# Interface substitutions in a minibinder against Topoisomerase I damage affected protein 2

The starting design was a 76-residue minibinder that laid a helix and its preceding loop against the β-strands of its target, Topoisomerase I damage affected protein 2 from Rhodotorula.

Target sequence: MLSGSRSPPLSDNSHSPTAASAAASPKPRRDFNAELLRPYLKRLLGAPQITGAVWERDADVLGKRAEEMAGEVKRRMVDLEPAGYKYLCQVSVAERGPGVRGGGAGRAFLSAFWDPTSDVCVSEVYQNDSVVVTILAVAIRIQY

Starting design: DPLLDGAEVERDGDDVRVRVPIPPGFDDIESADHALVRGRLTTQMVLKRPVPSPERLLKLQQYLMAAAVAVLKALQ

A model of the two together, with the target as the first chain:
Amino acid sequence: MLSGSRSPPLSDNSHSPTAASAAASPKPRRDFNAELLRPYLKRLLGAPQITGAVWERDADVLGKRAEEMAGEVKRRMVDLEPAGYKYLCQVSVAERGPGVRGGGAGRAFLSAFWDPTSDVCVSEVYQNDSVVVTILAVAIRIQY
Amino acid sequence: DPLLDGAEVERDGDDVRVRVPIPPGFDDIESADHALVRGRLTTQMVLKRPVPSPERLLKLQQYLMAAAVAVLKALQ
């Protein structure tokens, strides 16, 4: 029993997606329920560091945040379903165009563990006038 | 794997680097490279221009993920 050490890092408004907790009880003989992860992804992308971002000022800081977010999403996926899956998460940050500032200003950061199978994915996207940030999370079923 | 047809592969000991060809319909990608170093996969994509929409970046990202999975499967 977790005795209150829950770490609700983004103060999830855990109302709509609470099916995730129910899914965490059953054995993982079924597909990863990606819809339980989606509200968490939306909350990460709604943080002031993202929503207030300006590419020219913030690109490097956003890149570092993207790497952190990829790890946070993977940890959340493990918390939702501790067994039966391998997880990959890719967070990308790019300048919003169509800028004439010399093109090719986008960067993508991927952190992944090697995995012999493929399976379900879920994604979320945020943009403002200056940046686009995407999260792609993949759960790959492993055989017992 | 069709995603890897024409890929350029470079091995250095246990490390592998793969440059995948850019398929039709993704002319906004300059290059896509995957590196498996000490069991960790890193993927980089260079774009020719800023992205026109978040939906486009997501499509590019989905392609990169599919290619990365194909690389991992091929290296088993």

In the binder's loop, Pro50 and Val51 lay beside target Glu95, with Val51 making backbone hydrogen bonds to that residue and target Gly97. From the helix, Pro54, Leu57, Gln61 and Met65 faced a largely hydrophobic surface interrupted by target Gln90, Ser92 and Thr134. All structures were modelled, so every effect on binding is a prediction, not a measurement.

## 1. Positions 43 and 61

The first trial put tyrosine in place of both Thr43, which grazed target Gln90, and Gln61, which hydrogen-bonded to target Gln90, Ser92 and Thr134. The variant scored far below the starting design and could not be placed reliably on the target. A bulky ring probably fitted poorly among glutamine's polar partners, although neither substitution was tested alone.

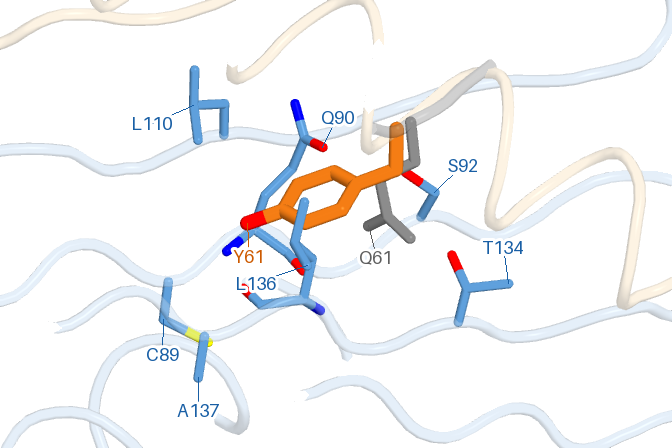
Tyrosine (orange) in place of binder Gln61 (gray), overlaid on the earlier pose, with target residues including Gln90, Ser92 and Thr134 in blue. The close-ups each come from a single predicted structure, whose polar contacts are dashed; the text goes by what most predictions agree on, which may be fewer bonds.

## 2. Position 54

Valine was tried in place of Pro54, which rested on target Val125 and Gln127. It scored about level with the running best and was not kept. In a shifted pose, valine met target Val125 and Val132 while binder Val51 and Gln61 lost some packing, suggesting a roughly even exchange.

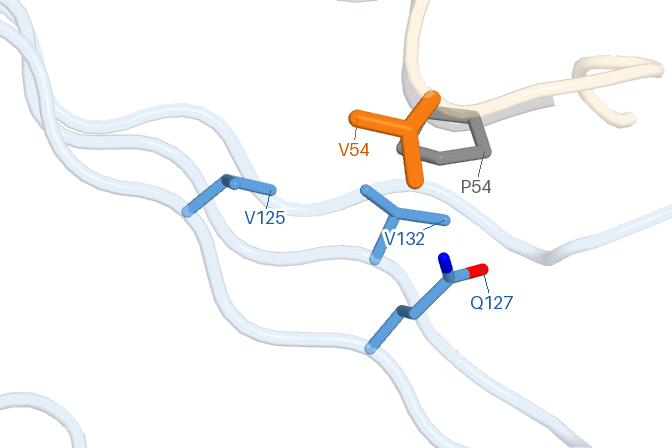
Valine in place of binder Pro54, beside target Val125, Gln127 and Val132.

## 3. Positions 53 and 63

Aspartate in place of Ser53 was paired with tryptophan in place of Tyr63; neither original residue touched the target consistently. Superior by the score, this variant became the running best. The pose shifted, Asp53 brushed target Arg96 and Val100, and binder Thr43 and Pro50 gained contacts with target Gln90 and Gly97, respectively. Trp63 found no steady partner. A negative charge may suit the target's arginine-bearing loop, but the gain could not be assigned to either substitution.

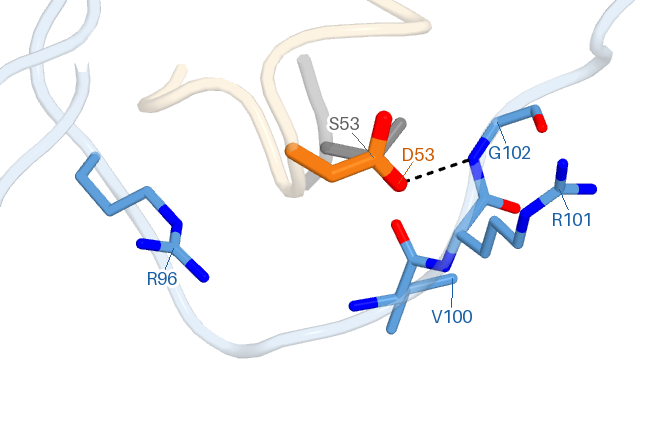
Aspartate in place of binder Ser53, near target Arg96, Val100 and Arg101.

## 4. Positions 57 and 65

This trial put isoleucine in place of Leu57, which contacted target Ser92, Ala94, Val132 and Thr134, and leucine in place of Met65, which spanned a patch including target Leu88, Cys89 and Trp114. The pair was predicted to destabilize the complex greatly. Ile57 retained only target Thr134, Leu65 missed target Cys89 and Trp114, and binder Gln61 lost its hydrogen bond to target Ser92. Hydrophobicity was conserved, so shape and reach probably mattered.

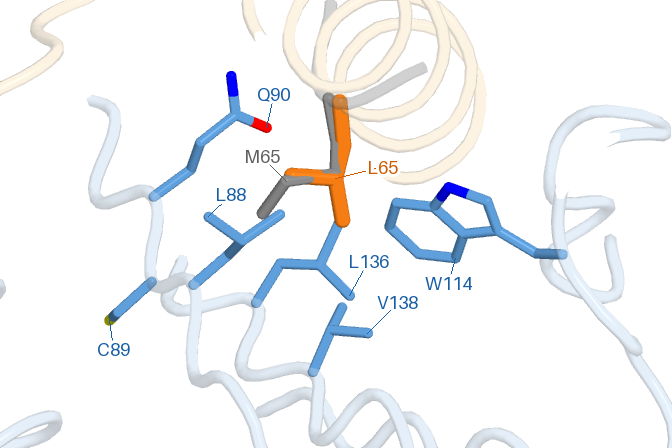
Leucine in place of binder Met65, among target Leu88, Cys89, Gln90 and Trp114.

## 5. Position 47

Glutamate went in place of Leu47, a strand residue in marginal contact with target Ala94. The result was far inferior by the score, with no dependable pose. So slight a contact did not explain the loss; the charge may have disturbed the binder's own hydrophobic packing.

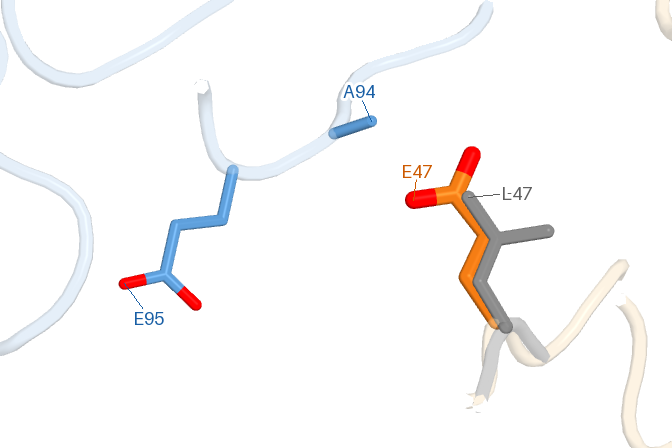
Glutamate in place of binder Leu47, overlaid on the earlier pose near target Ala94 and Glu95.

## 6. Positions 57 and 63

Proline in place of Leu57, which sat against target Ala94 and Val132, accompanied tyrosine in place of Trp63, which lacked a steady contact. The variant scored far below the running best, and its placement was uncertain. Because the starting design had accommodated Tyr63, the likelier cause was proline, which lacks the backbone hydrogen-bond donor that a helix uses.

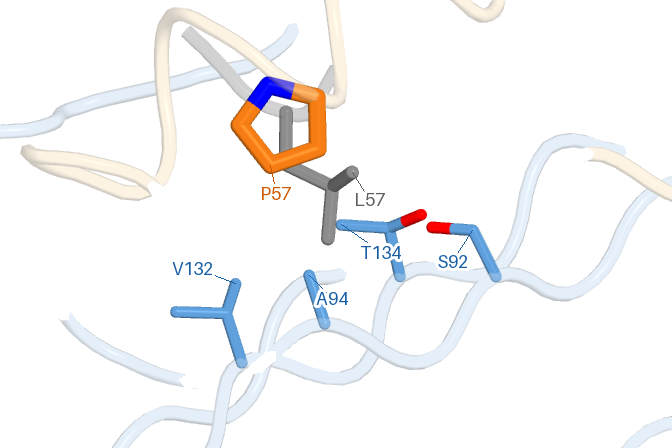
Proline in place of binder Leu57, with target Ser92, Ala94, Val132 and Thr134.

## 7. Positions 61 and 65

Asparagine was put in place of Gln61, the partner of target Gln90, Ser92 and Thr134, and isoleucine in place of Met65, which covered target Leu88, Leu136 and Val138. A large destabilization was predicted, and no convincing arrangement emerged. Both replacements have a shorter reach, so either may have fallen short of its partners.

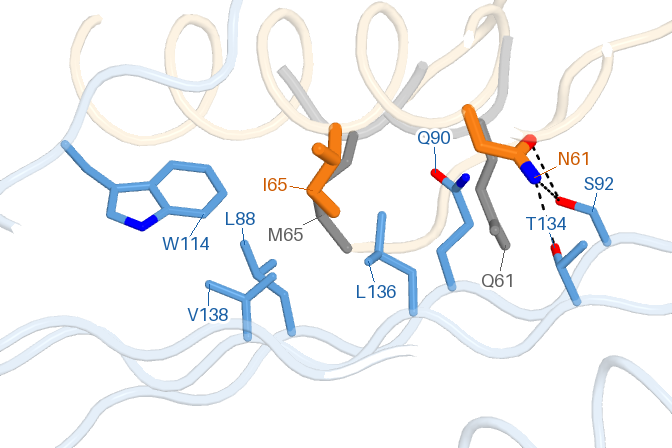
Asparagine and isoleucine in place of binder Gln61 and Met65, facing target Leu88, Gln90, Ser92 and Thr134.

## 8. Position 52

Alanine was tested in place of Pro52, which leaned on target Val100. It scored below the running best. Ala52 only skimmed the target loop, and binder Pro50, Val51 and Pro54 each lost packing as the pose moved. Proline's rigidity had probably held these neighbours in position.

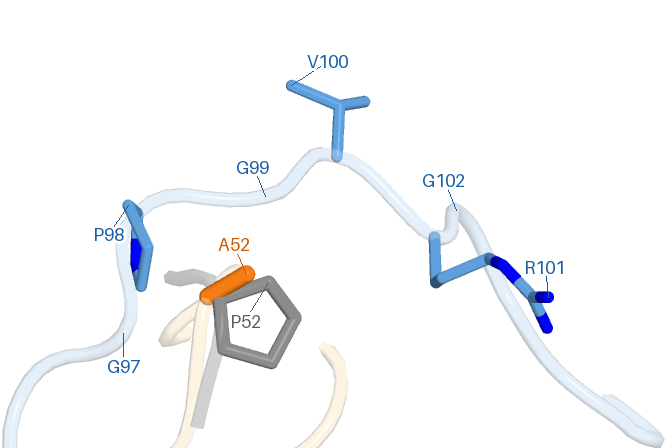
Alanine in place of binder Pro52, alongside the target loop from Gly97 to Gly102.

## 9. Positions 52 and 54

Alanine in place of Pro52, the neighbour of target Val100, was combined with valine in place of Pro54, which touched target Val125 and Gln127. By the score, the combination was inferior. Val54 reached target Val125 and Val132, but Ala52 made only glancing contacts, and binder Pro50, Val51 and Leu57 lost packing. Valine apparently could not compensate for removing the loop proline.

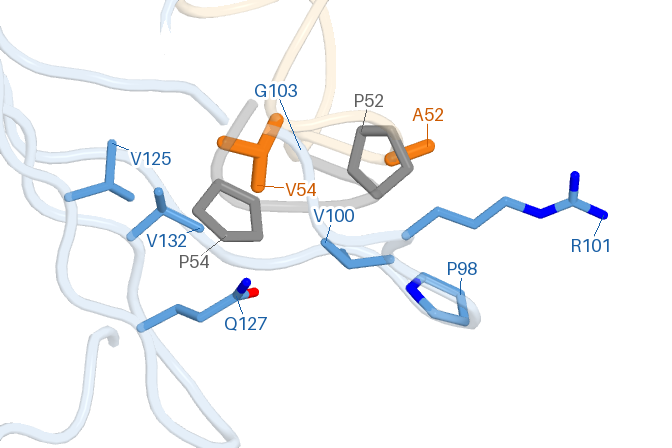
Alanine and valine in place of binder Pro52 and Pro54, with target Val100, Arg101, Val125 and Val132.

## 10. Positions 50 and 63

The substitutions were isoleucine in place of Pro50, which lay against target Glu95 and Gly97, and arginine in place of Trp63, which had no regular partner. Together they scored far below the running best and left the binding geometry unresolved. Losing proline may have loosened the loop, though an effect of arginine could not be excluded.

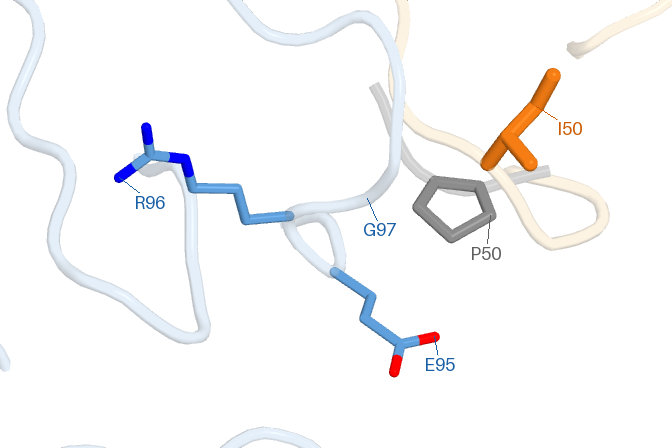
Isoleucine in place of binder Pro50, beside target Glu95, Arg96 and Gly97.

## 11. Positions 3 and 54

Arginine went in place of Leu3, which contacted target Phe113, and valine in place of Pro54, which met target Val125 and Gln127. This variant was far inferior by the score. Val54 kept both partners, but Arg3 made no lasting contact, and binder Val51, Leu57 and Gln61 lost packing. Since valine alone had been neutral in the starting design, removal of the hydrophobic leucine was the more plausible cause.

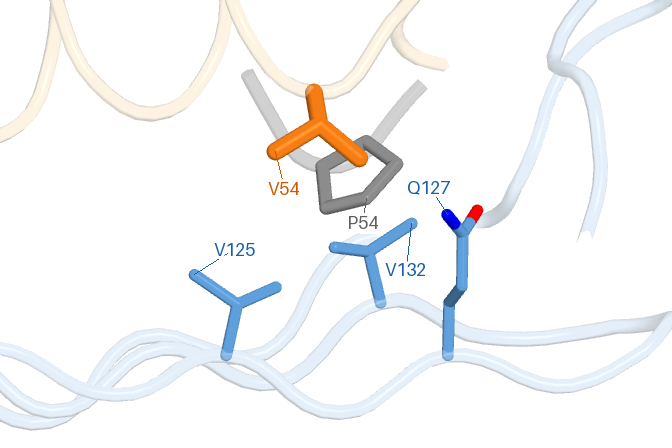
Valine in place of binder Pro54, with target Val125, Gln127 and Val132.

## 12. Positions 55 and 58

Methionine in place of Glu55, which brushed target Gly104 and Ala105, came with lysine in place of Leu58, which rested on target Ser123. The pair was predicted to destabilize the complex severely, and no reliable pose was found. Burying lysine's charge may have been costly, but the two effects were not separated.

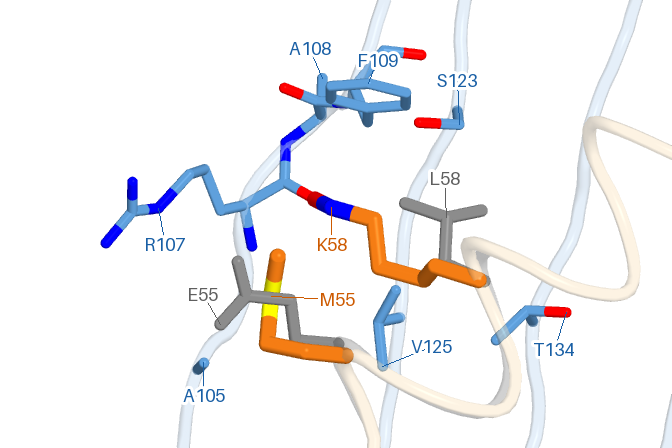
Methionine and lysine in place of binder Glu55 and Leu58, near target Ala105, Arg107, Ser123 and Thr134.

## 13. Position 72

Lysine was introduced in place of Leu72, which abutted target Leu88. The variant scored far below the running best and had no trustworthy placement. Lysine probably spoiled a hydrophobic contact while bringing positive charge near target Lys86.

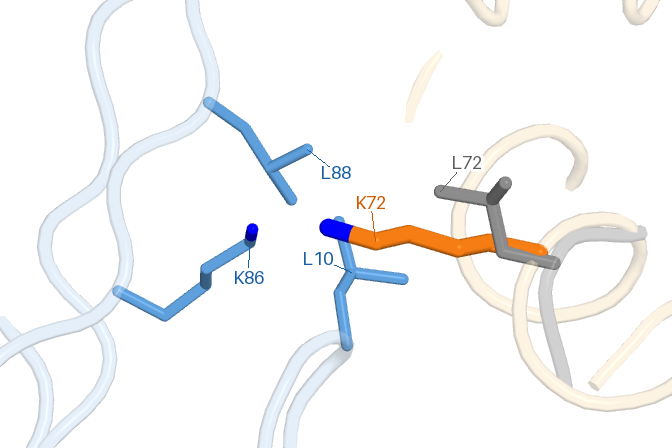
Lysine in place of binder Leu72, overlaid on the earlier pose beside target Lys86 and Leu88.

## 14. Position 54

Alanine was tried in place of Pro54, still seated on target Val125 and Gln127. The substitution was predicted to stabilize the complex and was carried forward. Ala54 kept target Val125 and made a backbone hydrogen bond to target Gln127, while binder Pro50 and Pro52 gained contacts with target Arg96. Replacing proline frees a backbone amide, but valine did so without benefit, so alanine's small size probably mattered too.

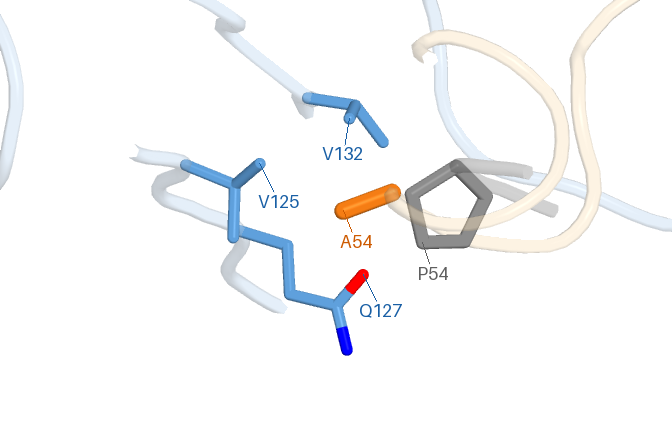
Alanine in place of binder Pro54, beside target Val125, Gln127 and Val132.

## 15. Position 57

This trial put valine in place of Leu57, which spanned target Ser92, Ala94, Val132 and Thr134. By the score, it was far inferior. Valine reached only the latter two, binder Val51 lost target Val132, and binder Gln61 lost its bond to target Ser92. As the isoleucine variant had suggested, a β-branched side chain seemed unable to reproduce leucine's fit.

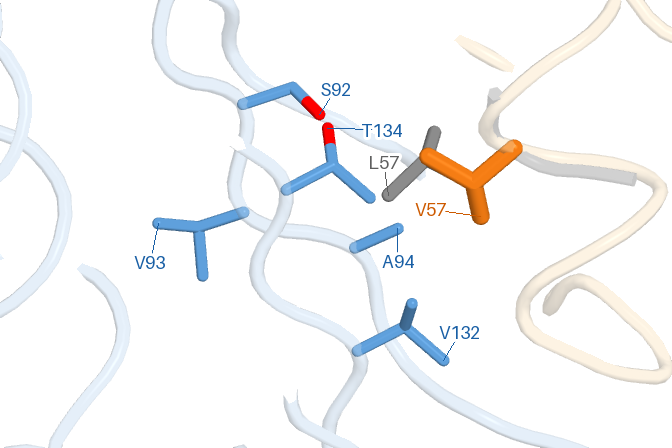
Valine in place of binder Leu57, facing target Ser92, Ala94, Val132 and Thr134.

## 16. Position 1

Glutamate went in place of Asp1, which touched target Phe113. The score was essentially unchanged, and aspartate was retained. Glu1 made no persistent contact, suggesting that this terminal interaction contributed little.

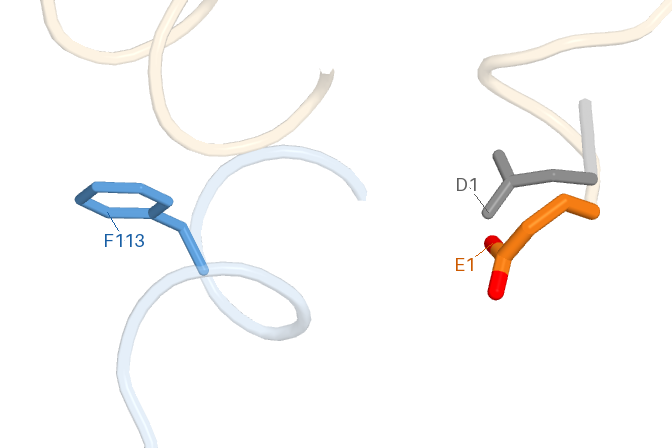
Glutamate in place of binder Asp1, near target Phe113.

## 17. Positions 67 and 73

Valine in place of Ala67, which had no steady target contact, was combined with arginine in place of Lys73, which grazed target Phe113. The variant scored above the running best and replaced it. Arg73 hydrogen-bonded to the backbone of target Phe113, whereas Val67 remained without a partner. Arginine's long, donor-rich side chain offered a plausible explanation, although valine may have helped within the binder.

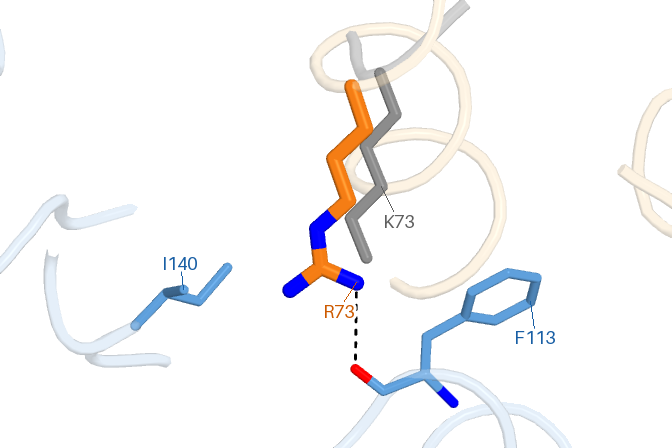
Arginine in place of binder Lys73, with target Phe113 and Ile140.

## 18. Positions 53 and 64

Alanine was put in place of both Asp53, by now in a salt bridge with target Arg101, and Leu64, which lay against target Gln90. The pair was predicted to destabilize the complex. The salt bridge disappeared, and both alanines made only faint contacts. Lost charge pairing, lost packing or both could have been responsible.

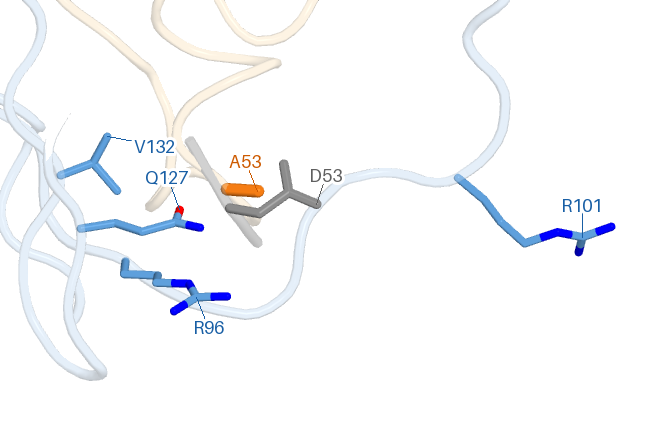
Alanine in place of binder Asp53, among target Arg96, Arg101, Gln127 and Val132.

## The final design and the target's preferences

The best design came from trial 17 and scored far above the start, with a confidently predicted interface. It carried the substitutions that gave Asp53, Ala54, Trp63, Val67 and Arg73, and its Trp63 now rested on target Phe109.

Final design: DPLLDGAEVERDGDDVRVRVPIPPGFDDIESADHALVRGRLTTQMVLKRPVPDAERLLKLQQWLMAVAVAVLRALQ

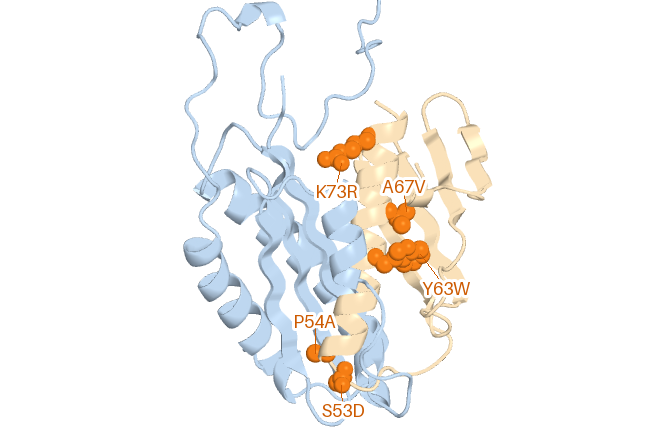
The final complex, with the target pale blue, the binder pale orange and side chains that differ from the start as orange spheres.

The predictions favored a binder helix closely matched to the target's strands. Its core was Leu57 against target Ala94 and Val132, Gln61 bonding to target Gln90, Ser92 and Thr134, and the long, flexible Met65 over target Leu88, Leu136 and Val138. Binder leucines at 58, 64 and 72 extended this surface, and Leu3 met target Phe109 and Phe113.

Ahead of the helix, the favored binder kept prolines at 50 and 52 around the backbone bonds of Val51, followed by an acid at 53 facing target Arg101. Small alanine suited position 54, and arginine at 73 reached the target backbone. Support for Pro52, Ala54, Leu57 and Leu72 came from single substitutions, whereas the other preferences rested on paired changes and modelled contacts. The predictions argued against proline or β-branching at 57, shorter or aromatic side chains at 61, branched ones at 65, and charge in place of the leucines at 3, 47, 58 and 72.